# Tuning a minibinder against SH3 domain-binding glutamic acid-rich-like protein 1

The target is SH3 domain-binding glutamic acid-rich-like protein 1.

Target sequence: MVIRVYIASSSGSTAFWKRKNKEVFEDRKSDSDMTKLYPMSQSGKIKKKQQDVLGFLEANKIGFEEKDIAANEENRKWMRENVPENNRPATGYPLPPQIFNESQYRGDYDAFFEARENNAVYAFLGLTAPPGSKEAEAQAKQQA

Starting binder: SIEEEFEILERMIREEMRKNGYSDELIERIIREGRRGKQTPFEMLENEIISAQLAEDKKIFEIMVKLYLEFREVMERRAQQ

This is the structural model for those sequences.
Amino acid sequence: MVIRVYIASSSGSTAFWKRKNKEVFEDRKSDSDMTKLYPMSQSGKIKKKQQDVLGFLEANKIGFEEKDIAANEENRKWMRENVPENNRPATGYPLPPQIFNESQYRGDYDAFFEARENNAVYAFLGLTAPPGSKEAEAQAKQQA
Amino acid sequence: SIEEEFEILERMIREEMRKNGYSDELIERIIREGRRGKQTPFEMLENEIISAQLAEDKKIFEIMVKLYLEFREVMERRAQQ
Repeated sequence: MVIRVYIASSSGSTAFWKRKNKEVFEDRKSDSDMTKLYPMSQSGKIKKKQQDVLGFLEANKIGFEEKDIAANEENRKWMRENVPENNRPATGYPLPPQIFNESQYRGDYDAFFEARENNAVYAFLGLTAPPGSKEAEAQAKQQA
Repeated sequence: SIEEEFEILERMIREEMRKNGYSDELIERIIREGRRGKQTPFEMLENEIISAQLAEDKKIFEIMVKLYLEFREVMERRAQQ
């Protein structure tokens, strides 16, 4: 089983953002206003959330693939189509990171964070917790 | 206060989106989703801008950028009083 984490890379996001700004800012006055808008604090928070997820997977030696949605249109299309409707925003695009086990949706950062707080990350990922881990011990108690 | 700022922003969202032909059902869902998190009104707008940008939805993107800039002007004026 392969864990897939959909992310927006910094380099891909920079190029994508510059292109979209040009499409929106045809007026010089509007260009000046958008310069004051950027960088937005939420872009930095998204980077940190992505790093938190990927860092956890690396630290626990969980095999995974990164899927960049900023640089790769096909990954962006796939993620939109495969995040469940109840997990999509009213408008727009679900914000990264989005976590899958193969093609099965597992959740976003908030779901990952909650799972980690509850020692249930392996279950959240659809994986078996390592023997002797705190999560494996918690699972054994629930079955007992 | 943050609640007062949200009330101002929500009025601005309704006005702008209704002017652009969006249904009240969609507008109220956006507002409800925006208040669900532990976020400020500015953070909500930033997330809407990023989300619209990734969706390549130019109309929503332009609306949210306009709202961000107008909301910032309103907040700056209130801070000077």

Every structure and change in binding described here is predicted, not measured.

## 1. E48I/E62K

The starting binder, our first reference, grazes target T91 with E48 and rests against target V24 with E62. What does E48I/E62K do?

The mutant scores far below the reference. The model cannot place it confidently, so no contacts explain the drop.

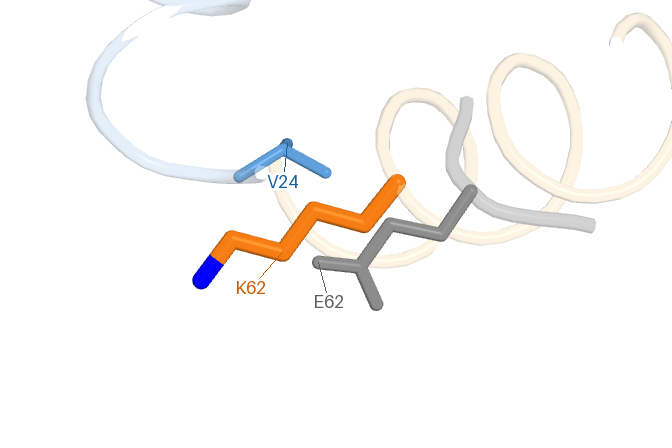
E62K beside target V24, with the old side chain gray, the new one orange and the target blue. In every panel, a dashed line is a polar contact in that particular model; the text counts only contacts that most of the models share.

## 2. E46W/R72V

Binder E46 lies against target M40 and Q42 and hydrogen-bonds to S41 and Q42, while binder R72 brushes target K36. How does E46W/R72V fare?

The calculation strongly disfavors it and finds no reliable pose. Tryptophan cannot accept glutamate's hydrogen bonds, a plausible cause, though R72V may contribute.

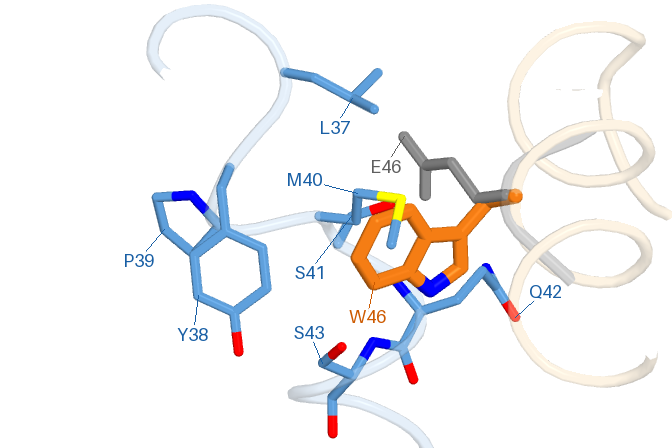
E46W overlaid on the reference pose, near target M40, S41 and Q42.

## 3. Q53G/E62K

Binder Q53, in helix 3, meets target F16, W17 and K20, and binder E62 meets target V24. What follows from Q53G/E62K?

This mutant is more likely to bind, by the model, and becomes the reference. G53 only skims those three residues and K62 has no lasting contact, but binder L54 now reaches target R76. Removing a side chain may let the helix settle closer, although neither replacement is tested alone.

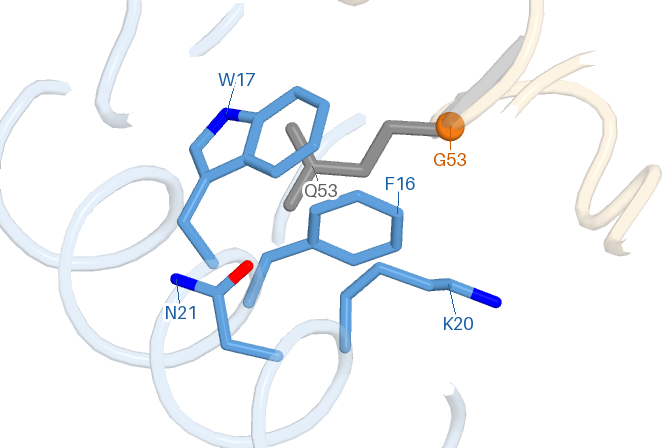
Q53G beside target F16, W17 and K20.

## 4. R29Q/A55G

Binder R29 hydrogen-bonds to the backbone of target R88 and touches A90, while binder A55 sits against target G92 and Y93. Where does R29Q/A55G land?

It lands far below the reference, with no dependable pose. Glutamine may be too short for that bond, and glycine gives up alanine's packing; either could matter.

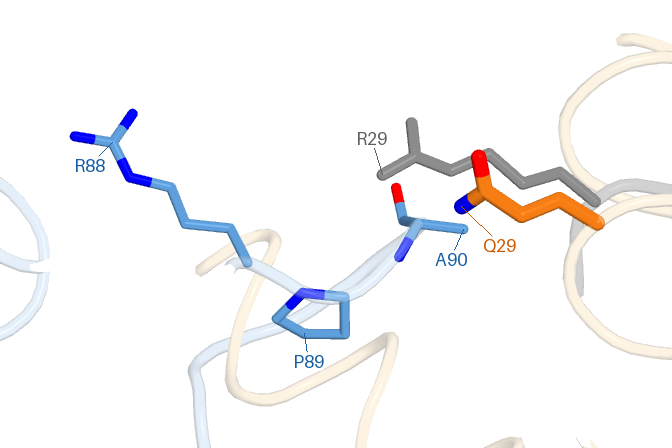
R29Q overlaid on the reference pose, near target R88, P89 and A90.

## 5. I50L/K62R

Binder I50 nestles among target W17, P39, Q42, I46 and L95, whereas binder K62 has no regular partner. Does the conservative pair I50L/K62R make a difference?

By the model, binding becomes much less likely, and the placement is uncertain. This largely nonpolar pocket may need isoleucine's particular branching, though K62R cannot be excluded.

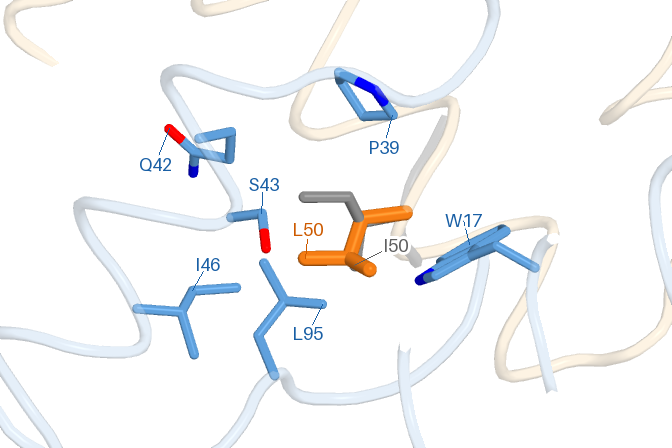
I50L among target W17, Q42, I46 and L95.

## 6. R29Q/I30T

Binder R29 bonds to the target's R88 backbone, and its neighbor I30 lightly touches target A90 and T91. What happens with R29Q/I30T?

The mutant is heavily disfavored and has no convincing pose. Two losses sharing R29Q suggest that arginine's reach to this loop matters, without isolating it.

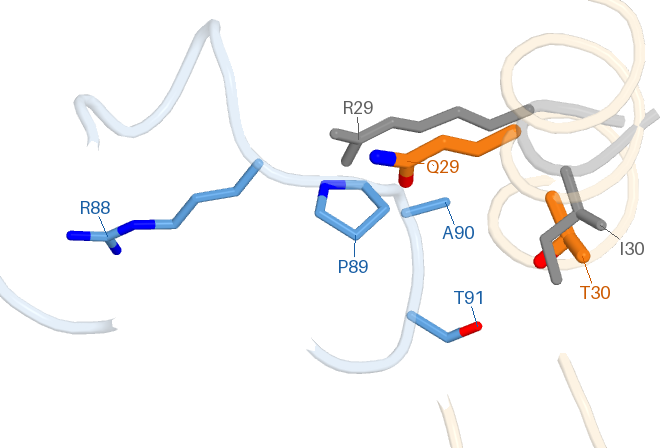
R29Q/I30T overlaid on the reference pose, along target R88 to T91.

## 7. A55T/R72Y

Binder A55 contacts target G92 and Y93, and binder R72 lies near the like charge of target K36. How does the calculation treat A55T/R72Y?

It strongly disfavors the pair and cannot settle on a pose. Branched threonine may crowd the target loop or strain its own helix, outweighing any relief of repulsion.

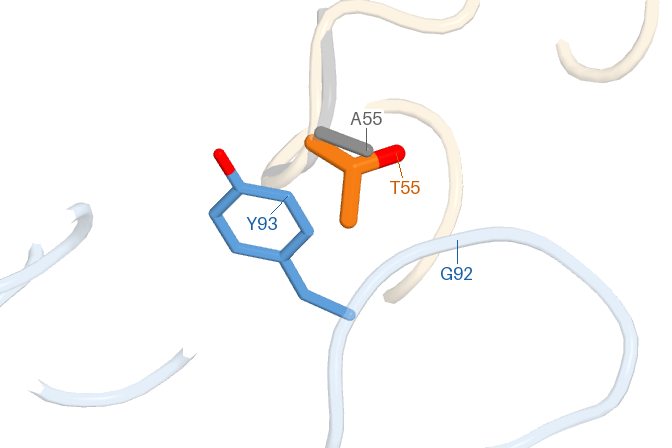
A55T overlaid on the reference pose, beside target G92 and Y93.

## 8. A52L/L54Y

Binder A52 just reaches target G92, while binder L54 touches target F16, R76 and Y93. What comes of enlarging both with A52L/L54Y?

The mutant scores above the reference and takes its place. L52 leans on target T91, and Y54 adds target I69 to leucine's partners, although binder R29 loses its bond to target R88. Fuller packing, from either replacement or both, probably compensates.

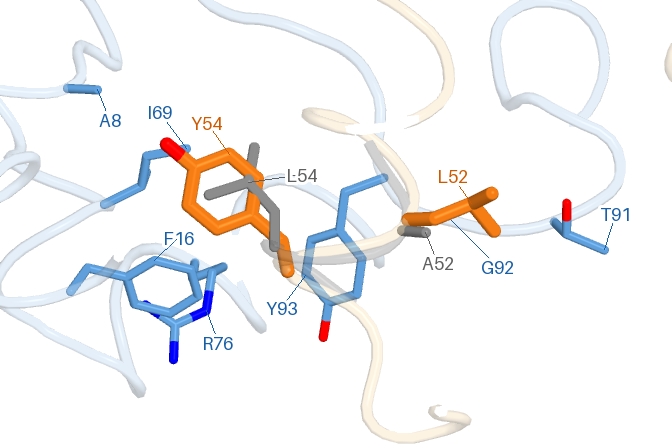
A52L/L54Y among target F16, I69, R76, T91 and Y93.

## 9. Y54L/M64F

Binder Y54 now lies among target F16, I69, R76 and Y93, while binder M64 makes no consistent contact. What does Y54L/M64F bring?

The model finds it much less likely to bind and offers no trustworthy pose. Losing the tyrosine ring may loosen the packing, or F64 may disturb the binder's fold.

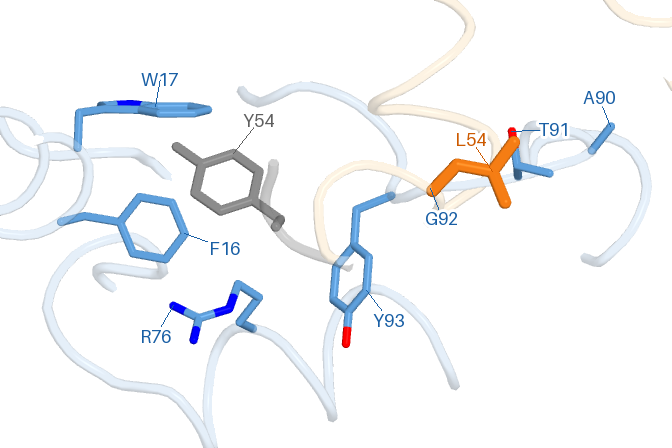
Y54L overlaid on the reference pose, near target F16, R76 and Y93.

## 10. I50Y/Y68W

Binder I50 touches target W17, M40, Q42, I46 and L95, and binder Y68 rests on target L37. How does I50Y/Y68W compare?

It scores far lower. W68 keeps target L37, but Y50 meets only target W17, Q42 and S43, and binder E46 loses its hydrogen bonds to the target backbone. Tyrosine seems too large for the pocket.

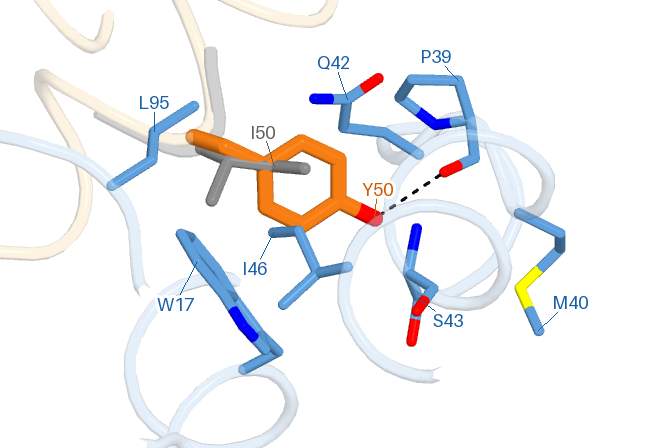
I50Y among target W17, Q42, S43, I46 and L95.

## 11. E5D/Y54L

Binder E5, in helix 1, has no stable target contact, while Y54 engages target F16, I69, R76 and Y93. What is the effect of E5D/Y54L?

Predicted binding is far less likely, with no clear pose. Because E5D is a mild change outside the interface, suspicion falls on Y54L.

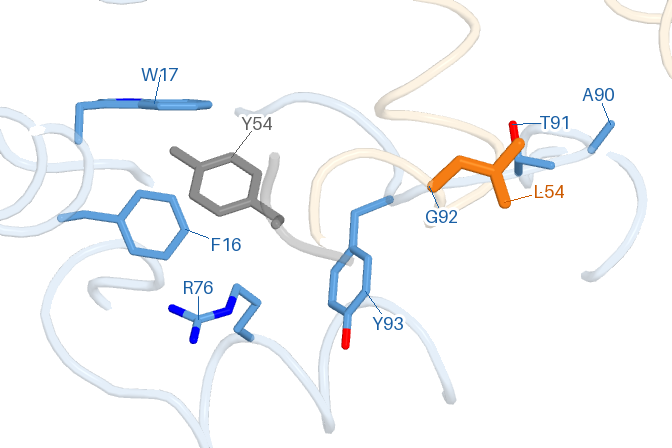
Y54L superimposed on the reference pose, beside target F16, W17, R76 and Y93.

## 12. Y54L/Q80R

Binder Q80, near the end of helix 4, has no steady partner, unlike Y54 in its patch around target F16 and I69. What about Y54L/Q80R?

This mutant also scores far below the reference. The pose shifts, L54 retains only target F16 and Y93, and the new arginine finds no partner. Three losses sharing Y54L suggest that the ring anchors this reference.

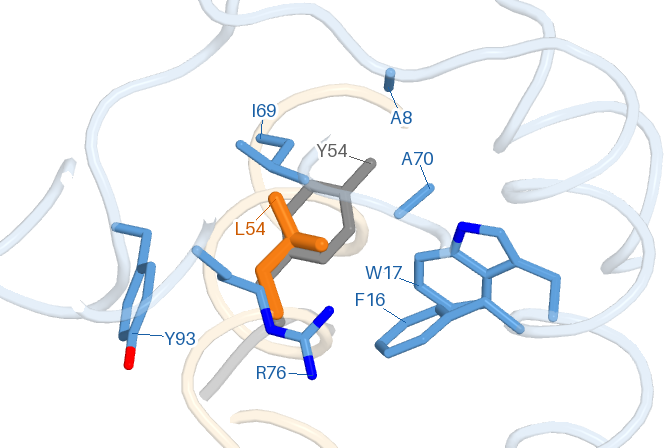
Y54L among target F16, I69, R76 and Y93.

## 13. A55W/V65D

Binder A55 touches target Y93 and bonds through its backbone to target K20, while binder V65 contacts target F25 and L37. Where does A55W/V65D fall?

It is sharply disfavored, and its position is unresolved. Tryptophan may not fit alanine's space, and aspartate would put a charge against nonpolar side chains.

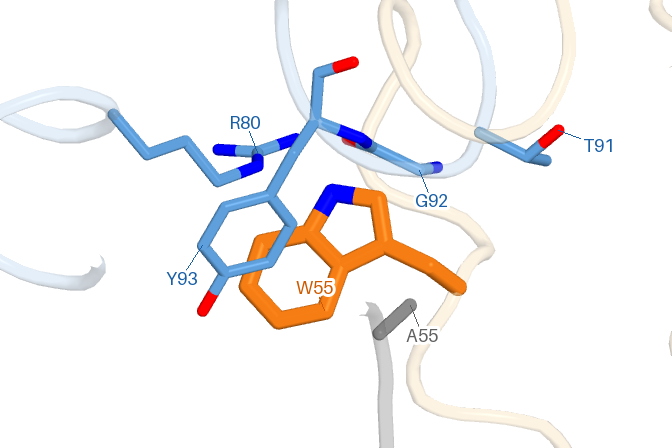
A55W overlaid on the reference pose, near target R80, G92 and Y93.

## 14. E48I/I60A

Binder E48 grazes target T91, which binder I60 contacts more fully. What does E48I/I60A change?

The calculation favors this mutant, making it the reference. I48 takes over the packing against T91 as A60 withdraws. Binder R29 regains its bond to target R88 and binder I30 meets target A90 and T91, though some helix 3 contacts lapse.

Isoleucine plausibly suits threonine's methyl group. Yet this design contains both replacements from mutant 1, so their effect evidently depends on the surrounding sequence.

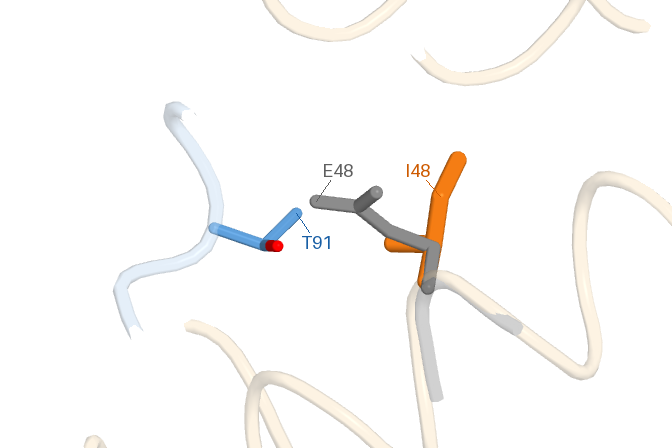
E48I beside target T91.

## 15. I48N/Y54D

Binder I48 presses on target T91, and Y54 spans target F16, W17, I69, A70, R76 and Y93. How does the polar pair I48N/Y54D do?

It is far less likely to bind, by the model. D54 forms salt bridges with target R76 and R80, while N48 scarcely reaches T91. The new charge pairs apparently cannot repay the lost packing.

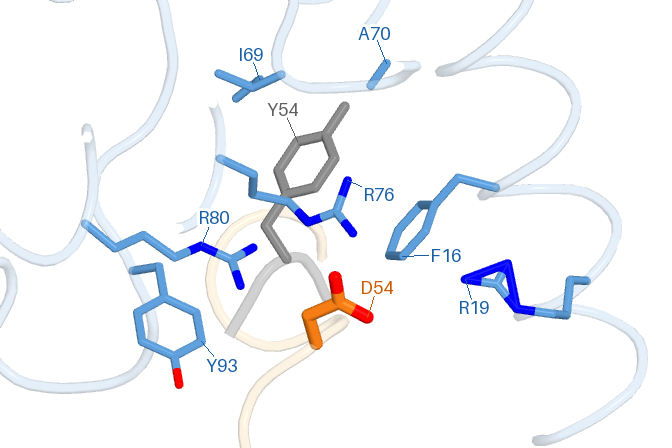
Y54D among target F16, I69, R76, R80 and Y93.

## 16. I48M/V65F

Binder I48 contacts target T91, and V65 sits among target V24, F25, L37 and Y38. What results from the nonpolar pair I48M/V65F?

The mutant scores far below the reference. M48 hardly meets T91, F65 trades target V24 and Y38 for M34 and K36, and binder R29 loses its bond to target R88. Shape seems to matter beyond hydrophobicity at one or both positions.

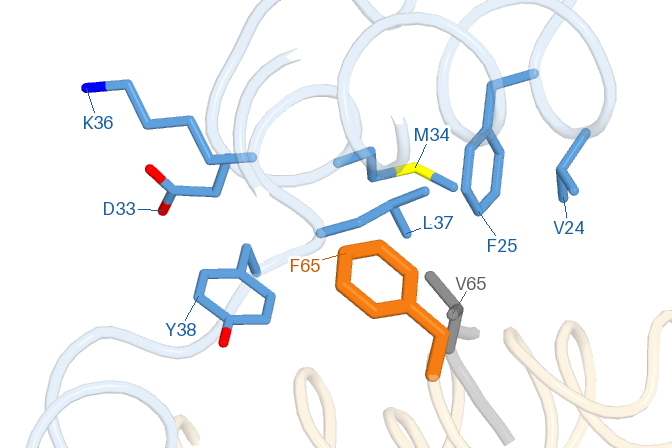
V65F among target V24, F25, M34, K36 and L37.

## What this target wants

The best design is mutant 14, which carries E48I/A52L/Q53G/L54Y/I60A/E62K. It scores far above the start and has a confidently predicted interface.

Final binder: SIEEEFEILERMIREEMRKNGYSDELIERIIREGRRGKQTPFEMLENIIISLGYAEDKKAFKIMVKLYLEFREVMERRAQQ

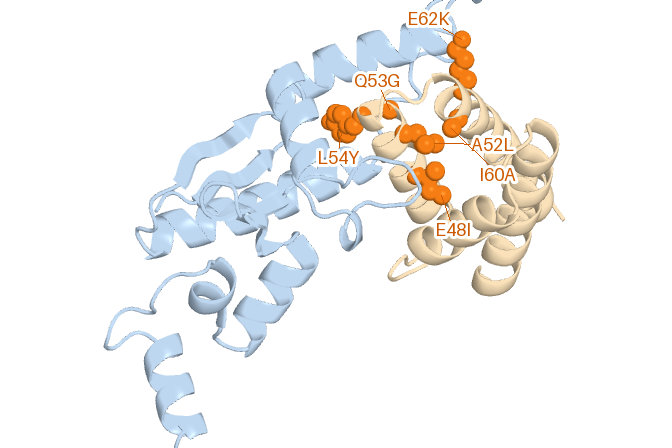
The final complex, with the target pale blue, the binder pale orange and side chains that differ from the start as orange spheres.

The predictions favor an interface centered on binder helix 3, with isoleucine at 50 against target W17, I46 and L95, and tyrosine at 54 against target F16, I69, R76 and Y93. Small residues flank that ring at 53 and 55. Binder E43, E46 and N47 supply polar contacts to target S41, Q42 and K45, while binder E56 pairs with target R19, K20 and R76.

Along the target loop from R88 to T91, the favored design offers a long hydrogen-bond donor at 29 and aliphatic side chains at 30, 48 and 52. In helix 4, a compact valine at 65 fits the target patch around F25 and L37.

The calculations disfavor mutants that reshape 50, remove the ring at 54, shorten 29, replace alanine at 55, or put bulk at 46 or bulk or charge at 65. Because every replacement is tested alongside another, these single-position preferences remain inferences.